Tuning an antibody against a VSIG10L2 domain

Target, an Ig-like domain of human V-set and immunoglobulin domain-containing protein 10-like 2: PQLDVAEPRVSVLEGGEAWLECSLRGGTPPAQLLWLGPQQQKVDPGTSGFMLHPEGAQLRLGIYDADPAHHRGTYQCVARNAVGNSSQSVLLE

Starting antibody Fv: VH: QVQLVESGGGLVQPGGSLRLSCAASGLTFSDYWMNWVRQAPGKGLEWVSVILKKGATYYADSVKGRFTISRHNSKNTLYLEMNSLRPEDTAVYYCARRSTEKHTRIDVWGQGTTVTVSS VL: DIQLTQSPSSLSASVGDRVTITCQASQDVLKSLNWYQQKPGKAPKLLIYDASNLQTGVPSRFSASGSGTDFTFTISSLQPEDIATYYCQHLFGYPRLRLTFGGGTKVEIK

Folding the sequences together gives this model.
């Protein structure tokens, strides 16, 4: 599967909010999107200031109450289907 | 034992102001996202506002510009300053704590304080 | 904004009956839907979180299921103390962290 991220780098002030966006390209076979956090953990929505917002072929990751110790780092959007996996990265600073 | 105790409700004329307080005990208050949720007589629950640990605030459209949520962490107290009150603001106002495990849910509610806006 | 529609708005049932309440979200909310009980004159109490998980201390006769847009709350054997209004709730995070509640379902004993 093929995917795009809206921005490869996103900046946020401490206490602020940020959005990371990931989309499947048109014509892609059905795939699931998910986000991996800065320690390559699957993002669990509703925890640690994270929220997931699915919309069609897009999955947004919201980061609220931003905290450098917990939120800074490289996130990965991953697309998975029966054929395989693909990913794209976003740096949050 | 976690407790949230609201105060400051009362009868006020339209256009008036009130300040609600919520005294919190049995918790590390600064660790929590704190909410106000209201319930008009005979009606359902309506979210009013939230304040996050680092001070960001969010409001329902119906109260934005008229209400201000705030917190004083060293006093373990949440506030709601209500201005330009309208009859439709008549409700029981609940102080409500979001869970630290998941900020998508309320795990502790106060008993509520009643605000009546009437001529 | 997301709307939550509960059905029915009220019901009456006998002690021991199985009671089912539904909540329909206007958009996909995954499993992020909670259920609260509010007894007359009291503050709400969390019963079920994340579609199906029972909060600590909640009797096992309460259960729920669903994902996406369609959610169901069940009391397997209604007891007199279950007289209450039940609310579903979702957090609509983008952009306001708004808590959205269903309209409530009032449950009474015949």
């Amino acid at each position: 599967p093929q995917l795009d991220v809206a921005e490869p780098r996103v900046s946020v002030l401490e206490g602020g909010e940020a959005w990371l966006e990931c989309s499947l390209r048109g014509g892609t076979p059905p795939a699931q999107l998910l986000w991996l956090g800065p320690q390559q953990q699957k993002v669990d929505p509703g925890t640690s200031g994270f929220m997931l917002h699915p919309e069609g072929a897009q999955l947004r990751l919201g980061i609220y109450d931003a905290d450098p110790a917990h939120h800074r780092g490289t996130y990965q959007c991953v697309a998975r289907n029966a054929v395989g996996n693909s990913s794209q990265s976003v740096l949050l600073e | 034992q976690v407790q949230l105790v609201e105060s400051g409700g009362g009868l006020v004329q339209p256009g008036g102001s009130l300040r609600l307080s919520c005294a919190a005990s049995g918790l590390t208050f600064s660790d929590y996202w704190m909410n106000w949720v209201r319930q008009a007589p005979g009606k359902g629950l309506e979210w009013v506002s939230v304040i996050l640990k680092k001070g960001a605030t969010y409001y329902a459209d119906s109260v934005k510009g008229r209400f201000t949520i705030s917190r004083h962490n060293s006093k373990n107290t949440l506030y709601l300053e209500m201005n330009s009150l309208r009859p439709e603001d008549t409700a029981v106002y609940y102080c409500a704590r979001r869970s630290t495990e998941k900020h998508t849910r309320i795990d502790v509610w106060g008993q509520g304080t009643t605000v009546t806006v009437s001529s | 904004d997301i709307q939550l529609t509960q059905s029915p708005s009220s019901l009456s049932a006998s002690v021991g009956d199985r009671v089912t309440i539904t909540c329909q979200a206007s958009q996909d909310v995954l499993k992020s839907l909670n259920w609260y009980q509010q007894k007359p004159g009291k503050a709400p109490k969390l019963l079920i979180y994340d579609a199906s998980n029972l909060q600590t201390g909640v009797p096992s006769r309460f259960s729920a299921s669903g994902s996406g847009t369609d959610f169901t709350f069940t009391i397997s054997s209604l007891q007199p103390e279950d007289i209450a209004t039940y609310y579903c709730q979702h957090l609509f995070g983008y952009p306001r962290l708004r808590l959205t509640f269903g309209g409530g379902t009032k449950v009474e004993i015949k």

The site spans target strands bearing E17, W19, M51, H53 and Y64, and loops bearing E14, D44 to G49, and D65 to D67. Antibody residues are marked HC (heavy chain) or LC (light chain) and numbered sequentially along each chain; unmarked residues are the target's. All structures and binding outcomes are computed, not measured.

Q: HC H103, in CDR-H3, hydrogen-bonds to the backbone of target G46, G49 and F50 and rests against T47 and M51. Is predicted binding impaired by HC H103K?

A: Yes, it is impaired. Lysine keeps only the backbone-to-backbone bond with G46, and HC K54 also loses contacts. A flexible chain probably cannot replace a ring that both packs and holds hydrogen-bonding groups in place.

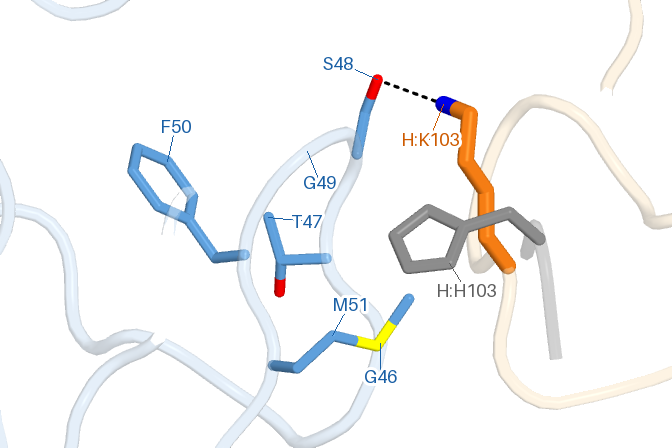
HC H103K beside target G46 to M51, with the old side chain gray, the new one orange and the target blue. In every panel, a dashed line is a polar contact in that particular model; the discussion ignores those that don't recur across predictions.

Q: HC K54, in CDR-H2, forms salt bridges with target E14 and D67, while HC H103 holds the G46 loop. Is HC K54N/H103Q expected to enhance or reduce affinity?

A: It is expected to reduce it greatly, and no reliable pose emerges. Losing both the charge and the ring may loosen separate anchors, though their shares are unknown.

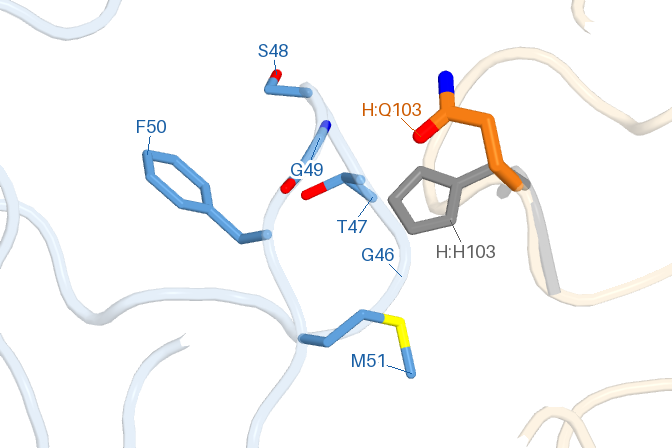
HC H103Q, laid onto the earlier pose, beside target G46 to M51.

Q: LC Y94, in CDR-L3, lies against target W19. Following LC Y94L, how does predicted binding compare with the running best?

A: It is comparable, so tyrosine stays. Leucine touches W19, H53 and Y64, suggesting that an aliphatic side chain also suits this ring-rich patch.

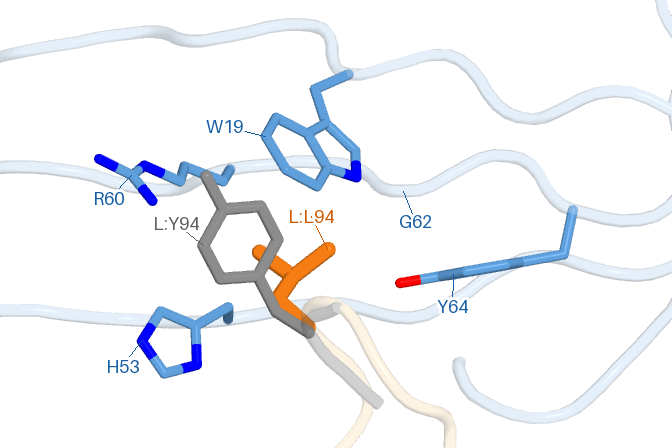
LC Y94L among target W19, H53, R60, G62 and Y64.

Q: LC S32, in CDR-L1, has no lasting target contact. Does LC S32V hurt or help predicted binding?

A: It helps, and joins the running best. Valine meets target P45, and LC D28 gains contact with P54. A small nonpolar side chain probably complements the proline ring better than a hydroxyl does.

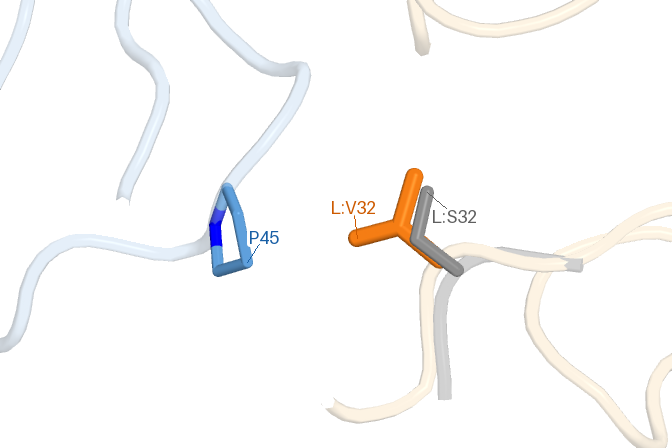
LC S32V beside target P45.

Q: In CDR-L1, LC Q27 grazes target H53, and LC L30 sits against L52 and P54. Is modelled binding weakened by LC Q27L/L30V?

A: Yes, it is weakened. Neither new residue holds a contact, and HC H103 loses part of its grip. Valine may be too short to reach the nonpolar patch, but the pair is not separated.

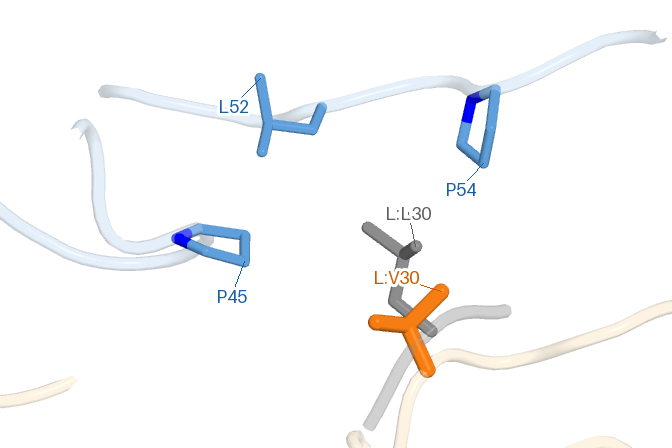
LC L30V near target P45, L52 and P54.

Q: LC N53, in CDR-L2, makes no consistent target contact. Is LC N53S expected to raise or lower affinity?

A: Neither, and it is not kept. Serine likewise stays clear of the target, which probably explains the tie, although HC H103 loses its bond to G49.

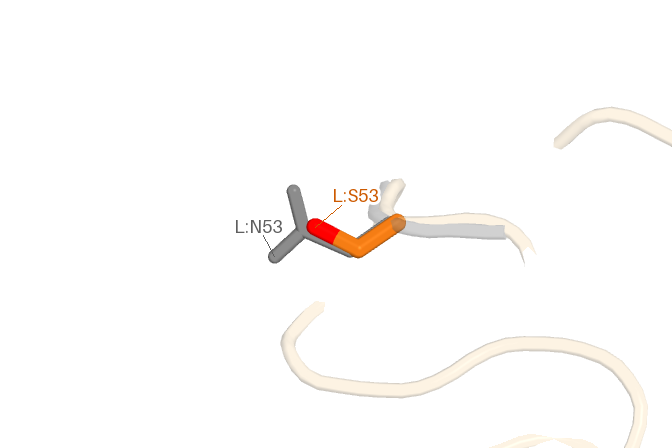
LC N53S, with no target residue close enough to draw.

Q: LC G93, in CDR-L3, hydrogen-bonds through its backbone to target Y64. After LC G93Y, how does predicted binding compare with the running best?

A: It is much the same, so glycine stays. Tyrosine keeps that bond, spreads over W19, M51, L52, H53 and Y64, and bonds to the backbone of L52 and H53. Meanwhile HC W33 leaves G49 and LC F92 leaves H53, perhaps offsetting the gains.

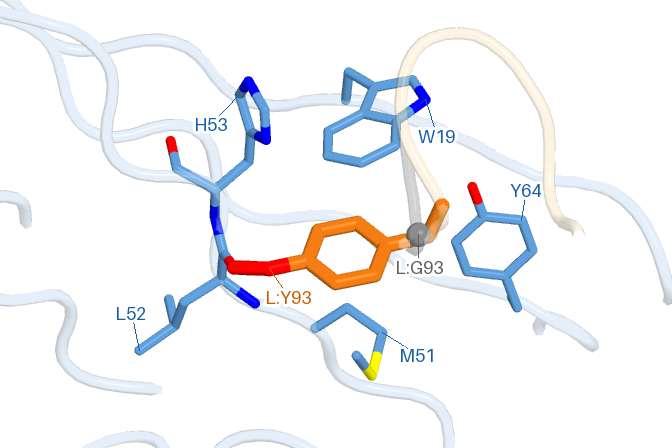
LC G93Y among target W19, M51, L52, H53 and Y64.

Q: HC E101, in CDR-H3, brushes target G46 and T47, and LC L97, in CDR-L3, leans on Y64. Does HC E101V/LC L97R help or hurt predicted binding?

A: It hurts badly, leaving no dependable pose. A long, charged arginine may fit poorly beside Y64 and M51, though the valine could also contribute.

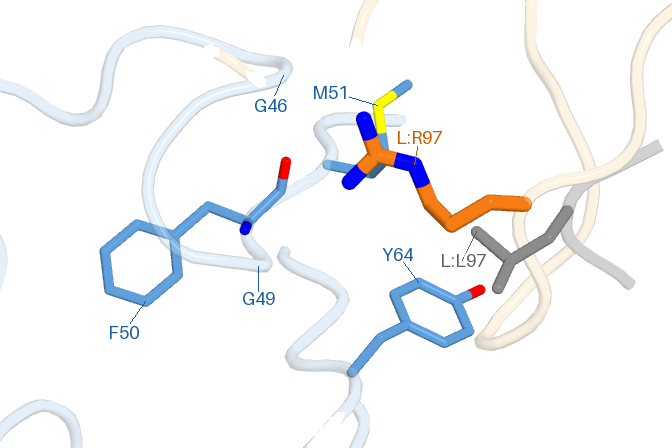
LC L97R, laid onto the earlier pose, near target G46, G49, F50, M51 and Y64.

Q: LC L91, in CDR-L3, nestles against target M51. Is predicted binding impaired by LC L91I?

A: No, it is preserved, and leucine stays. Isoleucine only skims M51, while HC Y58 gains packing with E17. The exact nonpolar shape here seems to matter little.

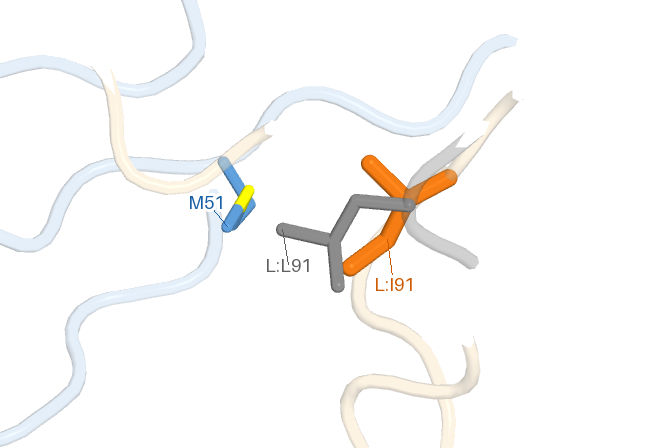
LC L91I beside target M51.

Q: Neither HC R105, in CDR-H3, nor LC K31, in CDR-L1, stays in touch with the target. Is HC R105Y/LC K31E expected to enhance or reduce affinity?

A: It is expected to enhance it, and both changes are carried forward. Neither new residue engages the target. HC W33 and LC L97 gain M51 and LC F92 gains P54, while HC K102 and HC H103 lose some loop contacts. The effect may be indirect, and neither change can be credited alone.

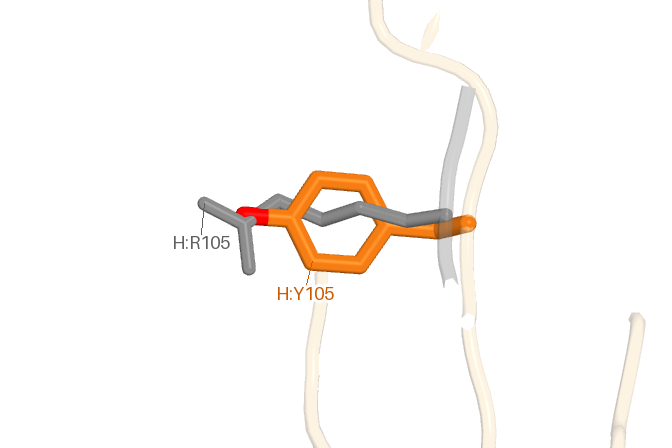
HC R105Y, with no target residue close enough to draw.

Q: HC Y58, in CDR-H2, hydrogen-bonds to target E17 and touches Y64, while LC L97 touches M51 and Y64. Following HC Y58F/LC L97P, how does modelled binding compare with the running best?

A: It is worse. Both residues keep Y64, but phenylalanine lacks the hydroxyl for E17, and proline no longer reaches M51. Either loss could be responsible.

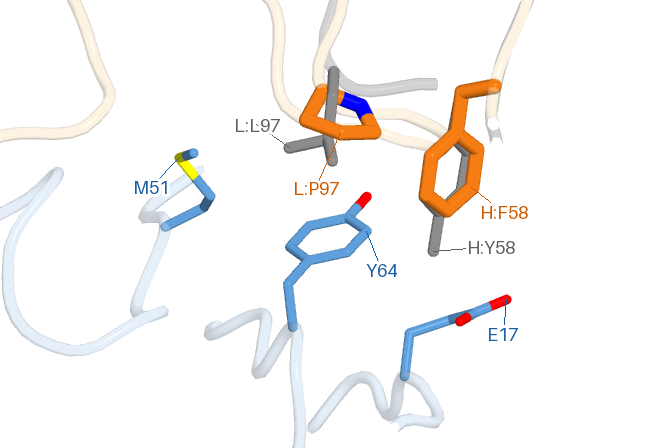
LC L97P and HC Y58F near target E17, M51 and Y64.

Q: HC F29, in CDR-H1, and HC R98, in CDR-H3, have no persistent target contacts. Does HC F29V/R98L hurt or help predicted binding?

A: It helps, and both join the running best. Neither new residue engages the target, but HC L52 reaches Y64, HC Y58 packs against E17, and HC K102 regains its bond to P45. HC T104 and LC F92 lose contacts. The loops may settle differently, but the contacts give no clear explanation.

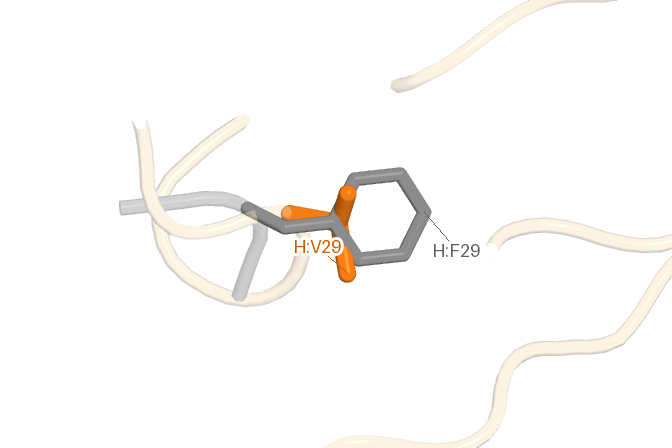
HC F29V, with no target residue close enough to draw.

Q: HC K102, in CDR-H3, forms a salt bridge with target D44 and bonds to the P45 backbone, while LC Y94 now touches W19, H53 and R60. Is predicted binding impaired by HC K102R/LC Y94F?

A: No, it holds level, and the pair is not kept. Arginine retains both bonds, and phenylalanine keeps the same neighbours. Conserving the charge and the nonpolar surface appears sufficient.

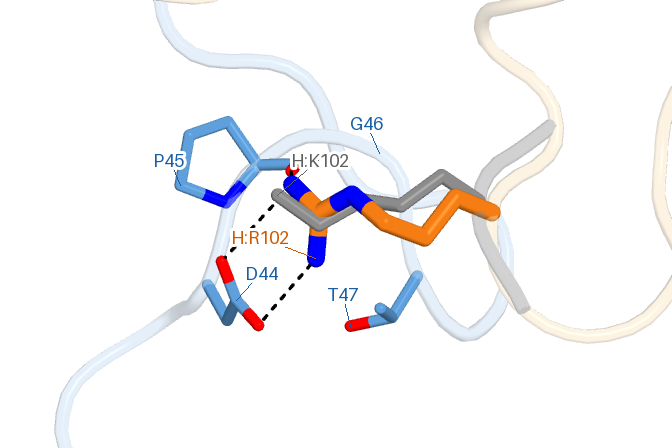
HC K102R beside target D44 to T47.

Q: HC T100, in CDR-H3, has no stable target contact, and LC F92, in CDR-L3, now only grazes M51. Is HC T100S/LC F92S expected to raise or lower affinity?

A: Neither, so the running best stands. HC S100 stays clear and LC S92 still grazes M51, though HC H103 loses that contact. Both changed positions seem peripheral by now.

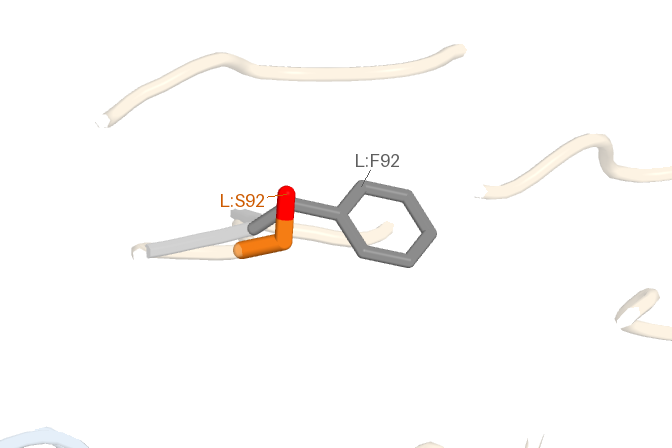
LC F92S, with no target residue close enough to draw.

Q: HC E101 lightly touches target G46 and T47. Following HC E101Q, how does predicted binding compare with the running best?

A: It is comparable, and glutamate stays. Glutamine makes the same faint contacts, suggesting that the negative charge is dispensable.

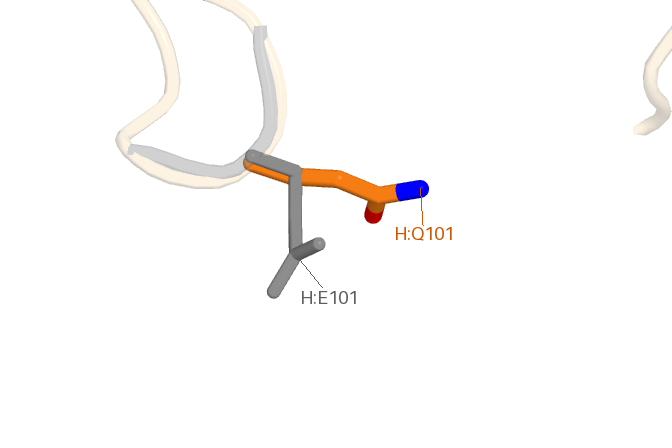
HC E101Q, with no target residue close enough to draw.

The overall best carries HC F29V/R98L/R105Y and LC K31E/S32V. It is predicted to bind far better than the start, with a confidently modelled interface.

Final sequence: VH: QVQLVESGGGLVQPGGSLRLSCAASGLTVSDYWMNWVRQAPGKGLEWVSVILKKGATYYADSVKGRFTISRHNSKNTLYLEMNSLRPEDTAVYYCARLSTEKHTYIDVWGQGTTVTVSS VL: DIQLTQSPSSLSASVGDRVTITCQASQDVLEVLNWYQQKPGKAPKLLIYDASNLQTGVPSRFSASGSGTDFTFTISSLQPEDIATYYCQHLFGYPRLRLTFGGGTKVEIK

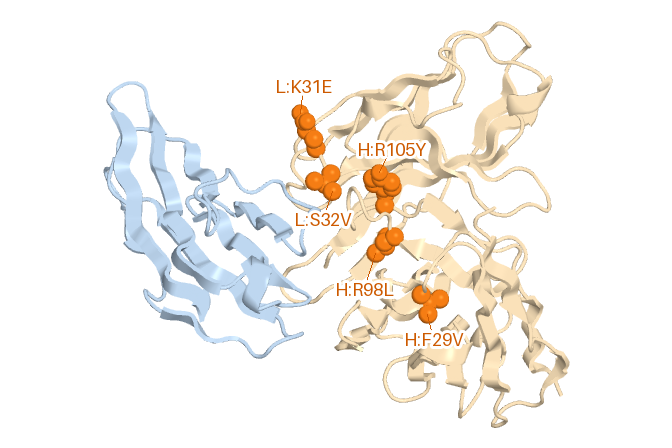
The final complex, with the target pale blue, the binder pale orange and changed side chains as orange spheres.

The predictions favor positive charge facing the target's acidic loops: lysine at HC 54 for E14 and D67, and lysine or arginine at HC 102 for D44. They favor histidine at HC 103 for the backbone around G46, and retain HC W33 and HC Y58, which cover Y64 while hydrogen-bonding to D65 and E17 respectively.

On the light chain, they favor nonpolar side chains: valine at LC 32 for P45, leucine at LC 30 for L52 and P54, and leucine at LC 97 for M51 and Y64. LC 91 and LC 94 tolerate similar nonpolar replacements. Changes outside the contact surface can also help, although added contacts alone guarantee no gain.

The predictions argue against lysine at HC 103. From paired changes only, they also caution against glutamine there, removing the HC K54 charge or HC Y58 hydroxyl, shortening LC L30, and placing arginine or proline at LC 97.